# Two Helices Against a Basic Surface: A Case Study in Molecular Recognition

The target is AAEL017487-PA, a protein from the mosquito subfamily Culicinae.

Target sequence: MKTYGPQRTKDSQQPLHVEGFEFPLTQEYDIERLEVAISDDAIRDQYIRYLAAKKPPKKDLVECFSQFFADSAMVNFNWNGFSNHRFPKKAMRSYGVFTYCMLKAWSAEGLTENLLQIKLKRTVEKINNRRNVQHSKRRRKARLLNAEKNK

Starting binder sequence: SKEEKKKKYLEELINILAQIAKDFIKDMKEIKEATKKAKKALKKAKSKEEKKEAEEELEFAKKSKQKAVILFVEDVLYFTKQYLKKIAAV

Computed backbone of the complex, before any changes:
């Protein structure tokens, strides 16, 4: 009779997941649902474990944030919640999804509250830059379609 | 001791500022690469639409640089101020 080594059988290496959620979250209401759901210790621990398992060691959070939250989910967020225009932003610093849980998941890698703030602010900057590029491409496409229609 | 506590805060500030600088350098490198790509596309552009797209990419890289500089300055000032307050309170 052959026994497996210390590694589990091949079919026991399923990805970790968080009950009721599929990552990346693509919609803002999924973030709101997750923020409510992590009031439950079991869901919170699943999410913290998921964060810890899915972020490659040594990978910059700014580079892997989109594995957890798509740009589409983050449109109305920034770190402080400040906005100079008619559409308010939601403050990431007020969400345990982005603060308590990420600190718990990555403190062993040396993540601190101060470093998390730095990384999340830069993440929002890069999301906004990508969005502006996409808006420009959509406007160009619309102009080309309009020009063809008027031929 | 007070002196040991002040030294700890200074060491923490230095580490934070070093990370801020590393992130800024990485952002500048990425912006430089995006600028180079956009300039190459502008050189190769054969139509007015291709030229306009390349010019828009250059403008976005310029805006990205401005935002990265602002964030860098804001982070440096914020954390320096916070740690000077901590040191003064020792």

Nothing here was tested at the bench: the structures are computed, and every effect on binding is a model's prediction.

## 1. Glutamate 56 to aspartate, with serine 64 to phenylalanine

Both edits lie on the binder's second helix. In the starting design, Glu56 hydrogen-bonded to the target's Ser136 and formed a salt bridge with its Arg143. Ser64 made only marginal contact with the target's Glu125 and Asn129.

Set against the starting design, the variant was predicted to bind the target better, and it became the best design so far. In the model, Asp56 kept the hydrogen bond to Ser136 but lost the salt bridge to Arg143, while Phe64 lay against the target's Lys126 and Asn129. The larger surface of phenylalanine may have helped, but the two edits came together and neither can be credited alone.

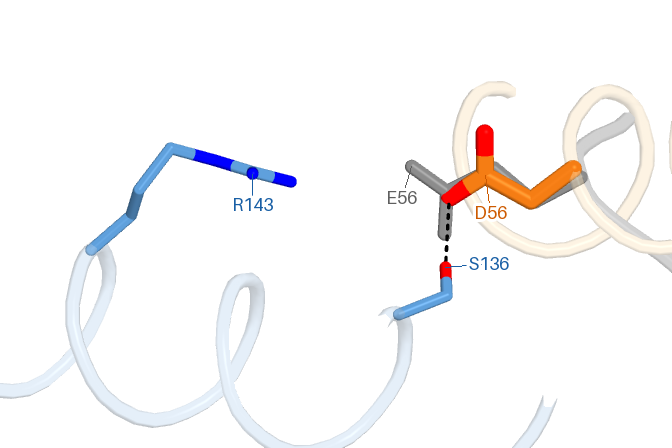
Glutamate 56 to aspartate, with the old side chain in gray, the new one in orange, and the target's Ser136 and Arg143 in blue. Each close-up shows one of several predicted models, with close polar atoms joined by dashes; the text goes by what most predictions agree on, which may be fewer bonds.

## 2. Alanine 68 to glycine

Ala68 sits on helix 2 of the binder, where its small side chain only grazed the target's Arg122. The edit removed that side chain altogether.

The variant's predicted affinity probably sank far below that of the best design so far, which was kept. The model did not settle on a trustworthy arrangement of the complex, so there are no new contacts to read. Glycine makes a helix more flexible, and that may matter more here than the slight contact that was lost.

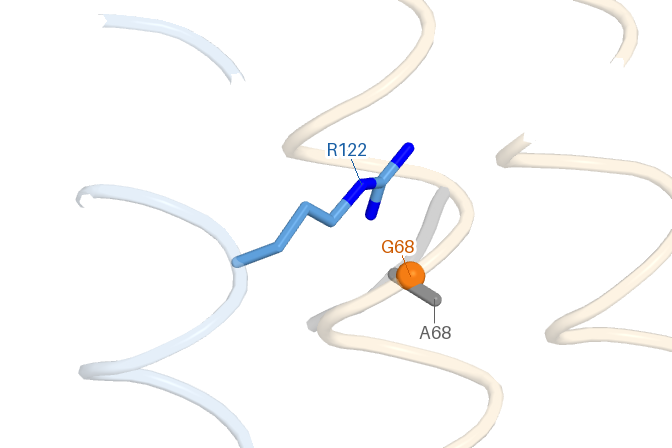
Alanine 68 to glycine, laid onto the earlier design's pose, with the target's Arg122.

## 3. Aspartate 75 to tyrosine

Asp75, further along helix 2, formed a salt bridge with the target's Lys121. The edit exchanged a small, negatively charged side chain for a large aromatic one.

The thing to know about aspartate 75 to tyrosine is that it was predicted to weaken the interaction with the target severely. The best design so far stayed as it was. Again the model gave no reliable placement. The lost charge and the added bulk are both possible causes, and this variant cannot separate them.

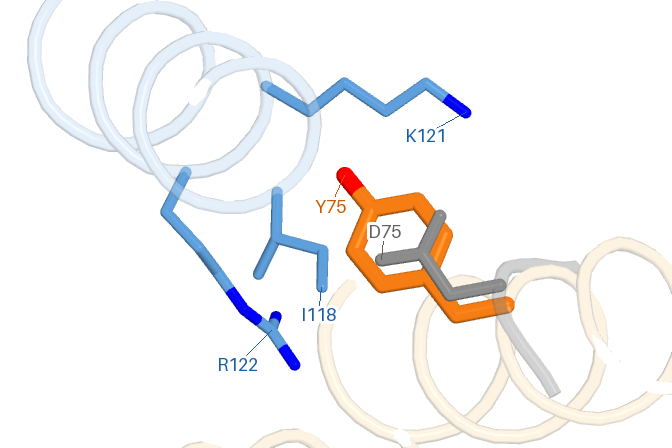
Aspartate 75 to tyrosine, laid onto the earlier design's pose, with the target's Ile118, Lys121 and Arg122.

## 4. Glutamate 53 to leucine

Glu53, on helix 2, lay against the target's Arg140 and formed a salt bridge with it. Leucine is of similar size but carries no charge.

Set against the best design so far, the variant was predicted to be inferior, and it was not carried forward. Leu53 still rested against Arg140, but the salt bridge was gone. The likely reason is that leucine offers the arginine some greasy contact but nothing to balance its positive charge.

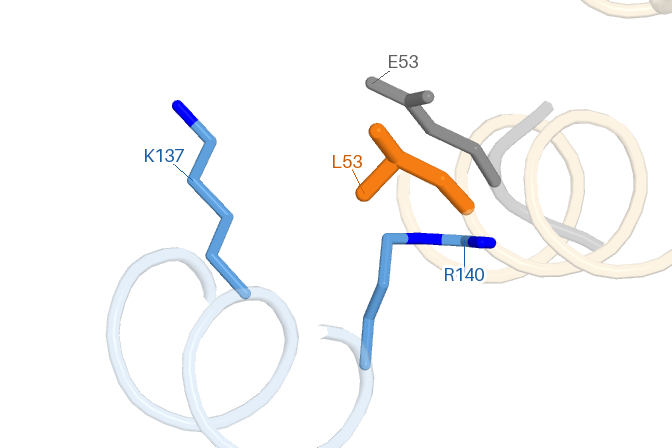
Glutamate 53 to leucine, with the target's Lys137 and Arg140.

## 5. Phenylalanine 60 to asparagine

Phe60, on helix 2, packed against the target's Asn132, Val133 and Ser136. The edit replaced its aromatic ring with a smaller, polar side chain.

The variant's affinity was predicted to rise above that of the best design so far, whose place it took. Asn60 gave up the broad packing and hydrogen-bonded to Ser136 instead. Elsewhere, the binder's Leu71 gained contact with the target's Glu125. Two of the three target residues that Phe60 had touched are polar, so a polar partner probably suits them better than a ring does.

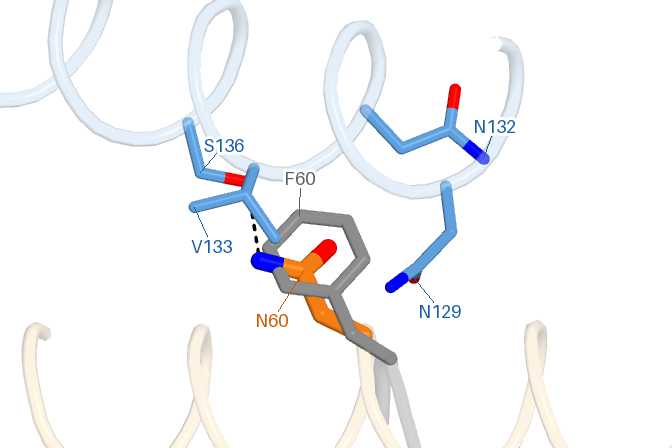
Phenylalanine 60 to asparagine, with the target's Asn129, Asn132, Val133 and Ser136.

## 6. Alanine 68 to glutamate

This edit returned to position 68 on helix 2. Ala68 now had no steady contact with the target, and the edit gave it a long, negatively charged side chain.

The thing to know about alanine 68 to glutamate is that it was predicted to weaken the interaction with the target, though less drastically than glycine had. The best design so far was retained. Glu68 came only marginally near the target's Glu125, and the binder's Leu71 lost its contact with that same residue. Two negative charges near each other repel, which probably made glutamate a poor choice here.

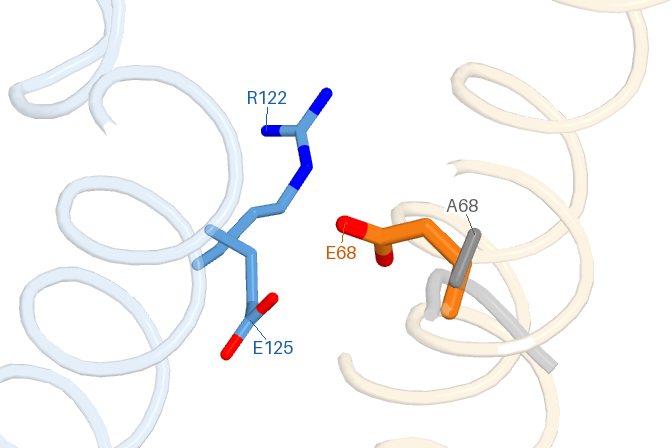
Alanine 68 to glutamate, with the target's Arg122 and Glu125.

## 7. Glutamine 19 to glutamate, with lysine 67 to isoleucine

Gln19, on the binder's first helix, packed against the target's Leu115. Lys67, on helix 2, made slight contact with the target's Glu125 and Asn132. One edit added a negative charge, and the other removed a positive one.

Set against the best design so far, the variant was predicted to be far inferior, and it was dropped. No dependable complex emerged from the model, so the fate of either contact is unknown. Isoleucine cannot offer Glu125 the opposite charge that lysine could, but with two edits made at once the blame cannot be assigned.

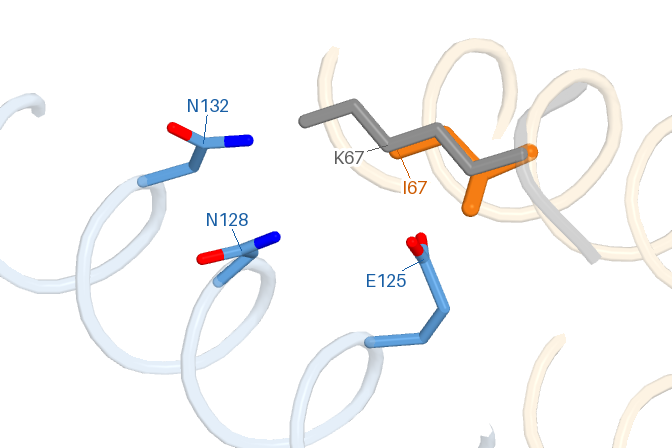
Lysine 67 to isoleucine, laid onto the earlier design's pose, with the target's Glu125, Asn128 and Asn132.

## 8. Leucine 71 to valine

Leu71, on helix 2, packed against three target residues: Lys121, Arg122 and Glu125. Valine is also hydrophobic, but shorter.

The variant's affinity was predicted to fall far below that of the best design so far, which remained in place. Val71 held no steady contact with the target. The binder's Glu74 gained a salt bridge with Lys121, yet the prediction was still much poorer. The shorter side chain probably could not reach what leucine had covered.

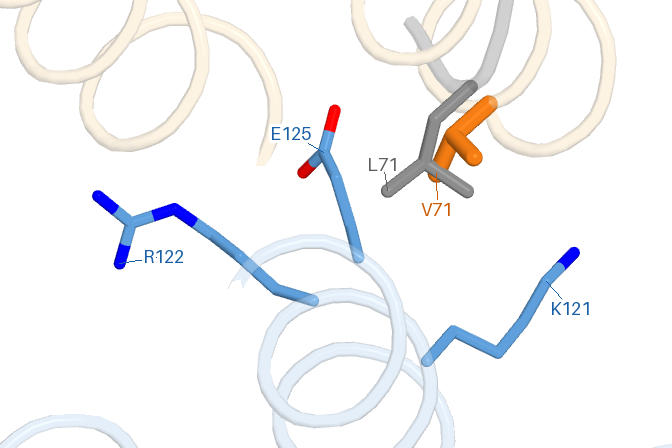
Leucine 71 to valine, with the target's Lys121, Arg122 and Glu125.

## 9. Aspartate 27 to asparagine, with alanine 68 to proline

Asp27, on helix 1, formed salt bridges with the target's Arg122 and Lys126. Ala68, on helix 2, had no steady contact. The first edit removed a negative charge, and the second put proline inside a helix.

The thing to know about this pair is that it was predicted to weaken the interaction with the target greatly, so neither edit was carried forward. The model offered no pose worth interpreting. Proline tends to disrupt helices and asparagine cannot form a salt bridge, so either edit could be responsible, or both.

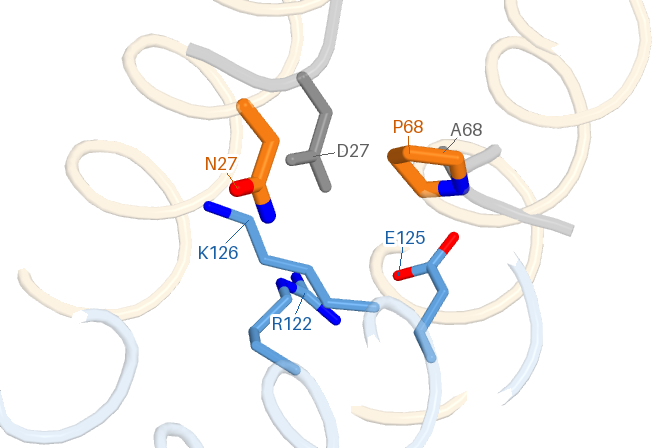
Aspartate 27 to asparagine and alanine 68 to proline, with the target's Arg122, Glu125 and Lys126.

## 10. Lysine 52 to glutamate

Lys52, on helix 2, lay against the target's Arg143, one positive side chain beside another. The edit reversed its charge.

Set against the best design so far, the variant was predicted to be superior, and it took over that role. Glu52 formed a salt bridge with Arg143. Around it, Asp56 gained a salt bridge with the target's Arg140 while Glu53 lost its own, and Asn60 exchanged its hydrogen bond to Ser136 for packing on Val133. The simplest explanation is that attraction replaced repulsion at Arg143.

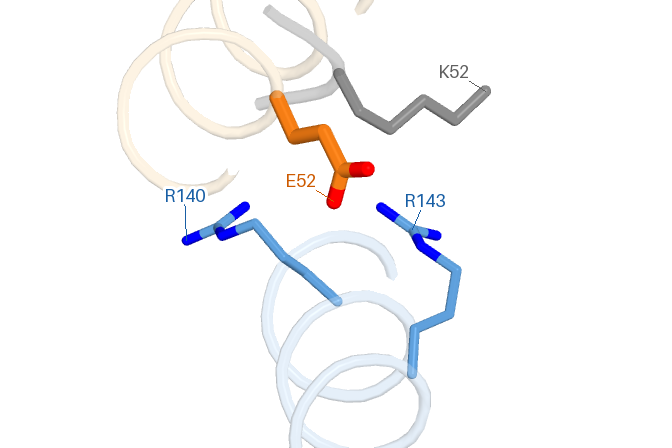
Lysine 52 to glutamate, with the target's Arg140 and Arg143.

## 11. Tyrosine 78 to threonine

Tyr78, on helix 2, only brushed the target's Gln117. Threonine is smaller and has no ring.

The variant's affinity was predicted to stay about level with that of the best design so far, which was left unchanged. Thr78 had no steady contact with the target, and the neighboring Phe79 no longer packed on Gln117. Since tyrosine had contributed so little contact, there was probably little to lose.

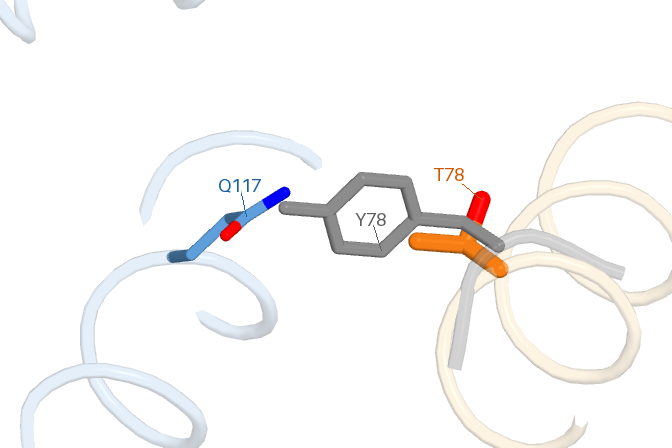
Tyrosine 78 to threonine, with the target's Gln117.

## 12. Leucine 71 to isoleucine

Position 71 was edited again. Leu71 still packed on the target's Lys121, Arg122 and Glu125, and isoleucine has the same number of atoms, branched differently.

The thing to know about leucine 71 to isoleucine is that it was predicted to weaken the interaction with the target by a wide margin. The best design so far kept its leucine. Ile71 still touched Glu125 but lost Lys121 and Arg122. Size alone cannot be the reason, so the shape of the side chain probably matters here as well.

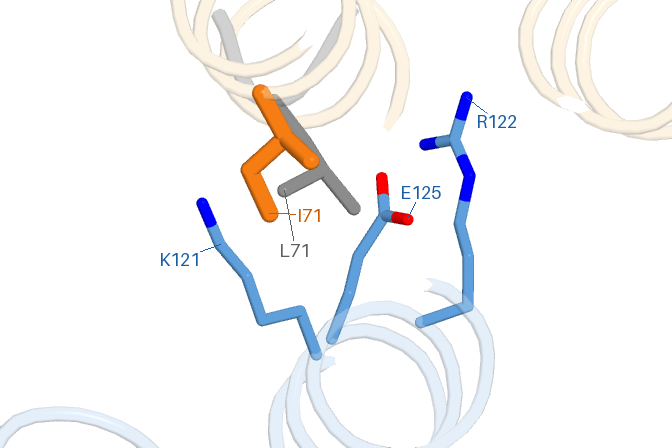
Leucine 71 to isoleucine, with the target's Lys121, Arg122 and Glu125.

## 13. Aspartate 75 to leucine, with tyrosine 78 to glutamine

Asp75 formed its salt bridge with the target's Lys121, and Tyr78 barely met Gln117. The edits placed a hydrophobic side chain at 75 and a polar one at 78.

Set against the best design so far, the variant was predicted to be superior, and both edits were carried forward. Leu75 packed against the target's Ile118, while Gln78 hydrogen-bonded to both Gln117 and Lys121. Each new side chain thus met a partner of matching character, which may explain the gain, though the share due to each edit is unknown.

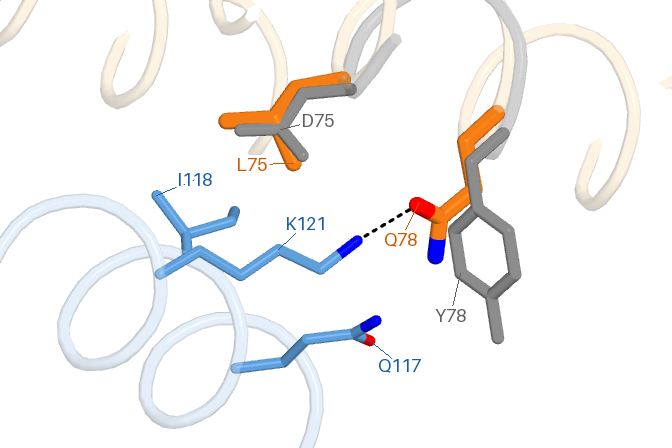
Aspartate 75 to leucine and tyrosine 78 to glutamine, with the target's Gln117, Ile118 and Lys121.

## 14. Aspartate 23 to glutamate

Asp23, on helix 1, formed salt bridges with the target's Lys119 and Arg122, although the target's Asp60, of like charge, lay nearby. Glutamate keeps the charge on a longer side chain.

The variant's affinity was predicted to stay roughly level with that of the best design so far, which was not replaced. Glu23 kept both salt bridges and also packed on Ile118, but Asp27 lost its salt bridge with Lys126. The preserved charge probably accounts for the small effect.

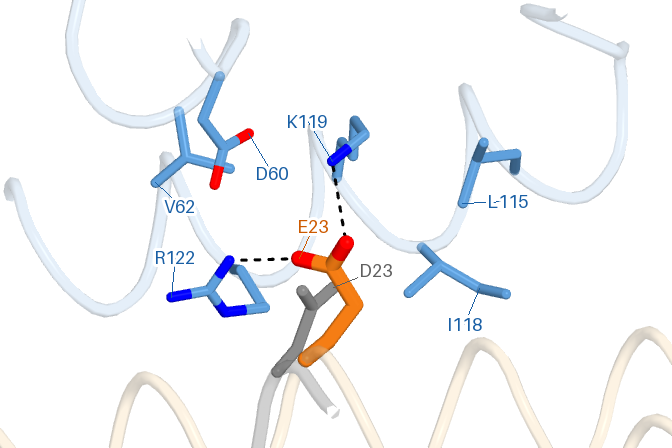
Aspartate 23 to glutamate, with the target's Asp60, Val62, Leu115, Ile118, Lys119 and Arg122.

## 15. Glutamate 52 to aspartate

Glu52 formed a salt bridge with the target's Arg143. Aspartate carries the same charge on a shorter side chain.

The thing to know about glutamate 52 to aspartate is that it was predicted to leave the interaction with the target much as it was. The best design so far kept its glutamate. Asp52 made only slight contact with Arg140 and Arg143, while the binder's Lys26 gained a salt bridge with the target's Glu63. The retained negative charge may have sufficed, but the contacts do not settle it.

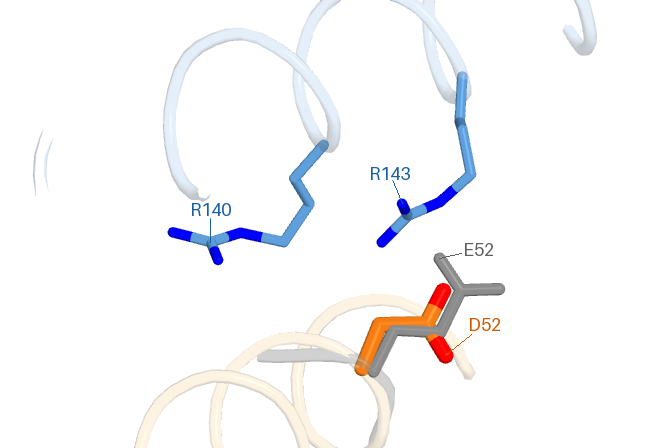
Glutamate 52 to aspartate, with the target's Arg140 and Arg143.

## 16. Isoleucine 20 to valine

Ile20, on helix 1, packed against the target's Ile118. Valine is slightly smaller and equally hydrophobic.

Set against the best design so far, the variant was predicted to be indistinguishable, and it was not adopted. Val20 packed on Ile118 just as isoleucine had, and Lys26 again gained a salt bridge with Glu63. One hydrophobic side chain probably served about as well as the other.

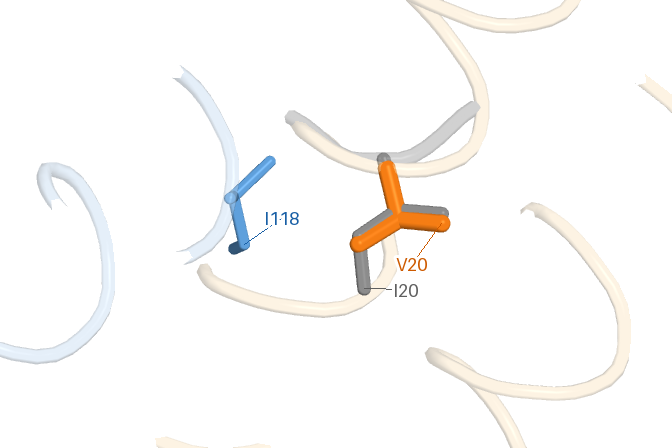
Isoleucine 20 to valine, with the target's Ile118.

## The overall best design

The best design overall was the variant with Leu75 and Gln78, which also carried Glu52, Asp56, Asn60 and Phe64. It was predicted to bind far better than the starting design.

Final binder sequence: SKEEKKKKYLEELINILAQIAKDFIKDMKEIKEATKKAKKALKKAKSKEEKEEAEDELENAKKFKQKAVILFVELVLQFTKQYLKKIAAV

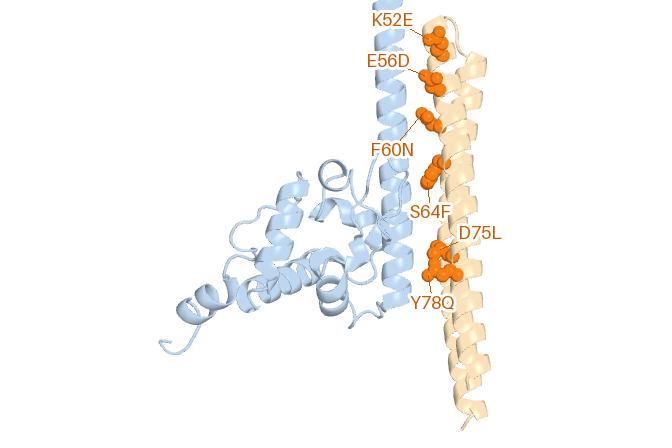
The whole final complex, with the target in pale blue, the binder in pale orange, and the side chains that differ from the start as orange spheres.

## What this target wants from a binder

The predictions favor a binder that meets the target's many lysines and arginines with negative charge. On helix 2, position 52 should be acidic: glutamate was favored over lysine, and aspartate did about as well. Glutamate was favored over leucine at 53. On helix 1, either acid served at 23. Asp27 faces Arg122 and Lys126 and looks worth keeping, although its only edit came paired with a proline.

Position 71 was the most exacting hydrophobic site. It favored leucine, and both valine and isoleucine were predicted to be much poorer. Position 20 was more tolerant, accepting isoleucine or valine against Ile118.

Position 60 favored asparagine over phenylalanine. At 75 and 78, leucine and glutamine were favored as a pair. Tyrosine at 75 fared very badly, and threonine at 78 changed little. Aspartate 56 and phenylalanine 64 also arrived together, so their separate values remain open.

Position 68 is best left as alanine. Glycine and glutamate were each predicted to do harm, and proline appeared only in a poor pair. The predictions also advise against placing positive charge beside Arg143 or negative charge beside Glu125, and against assuming that similar hydrophobic side chains are interchangeable.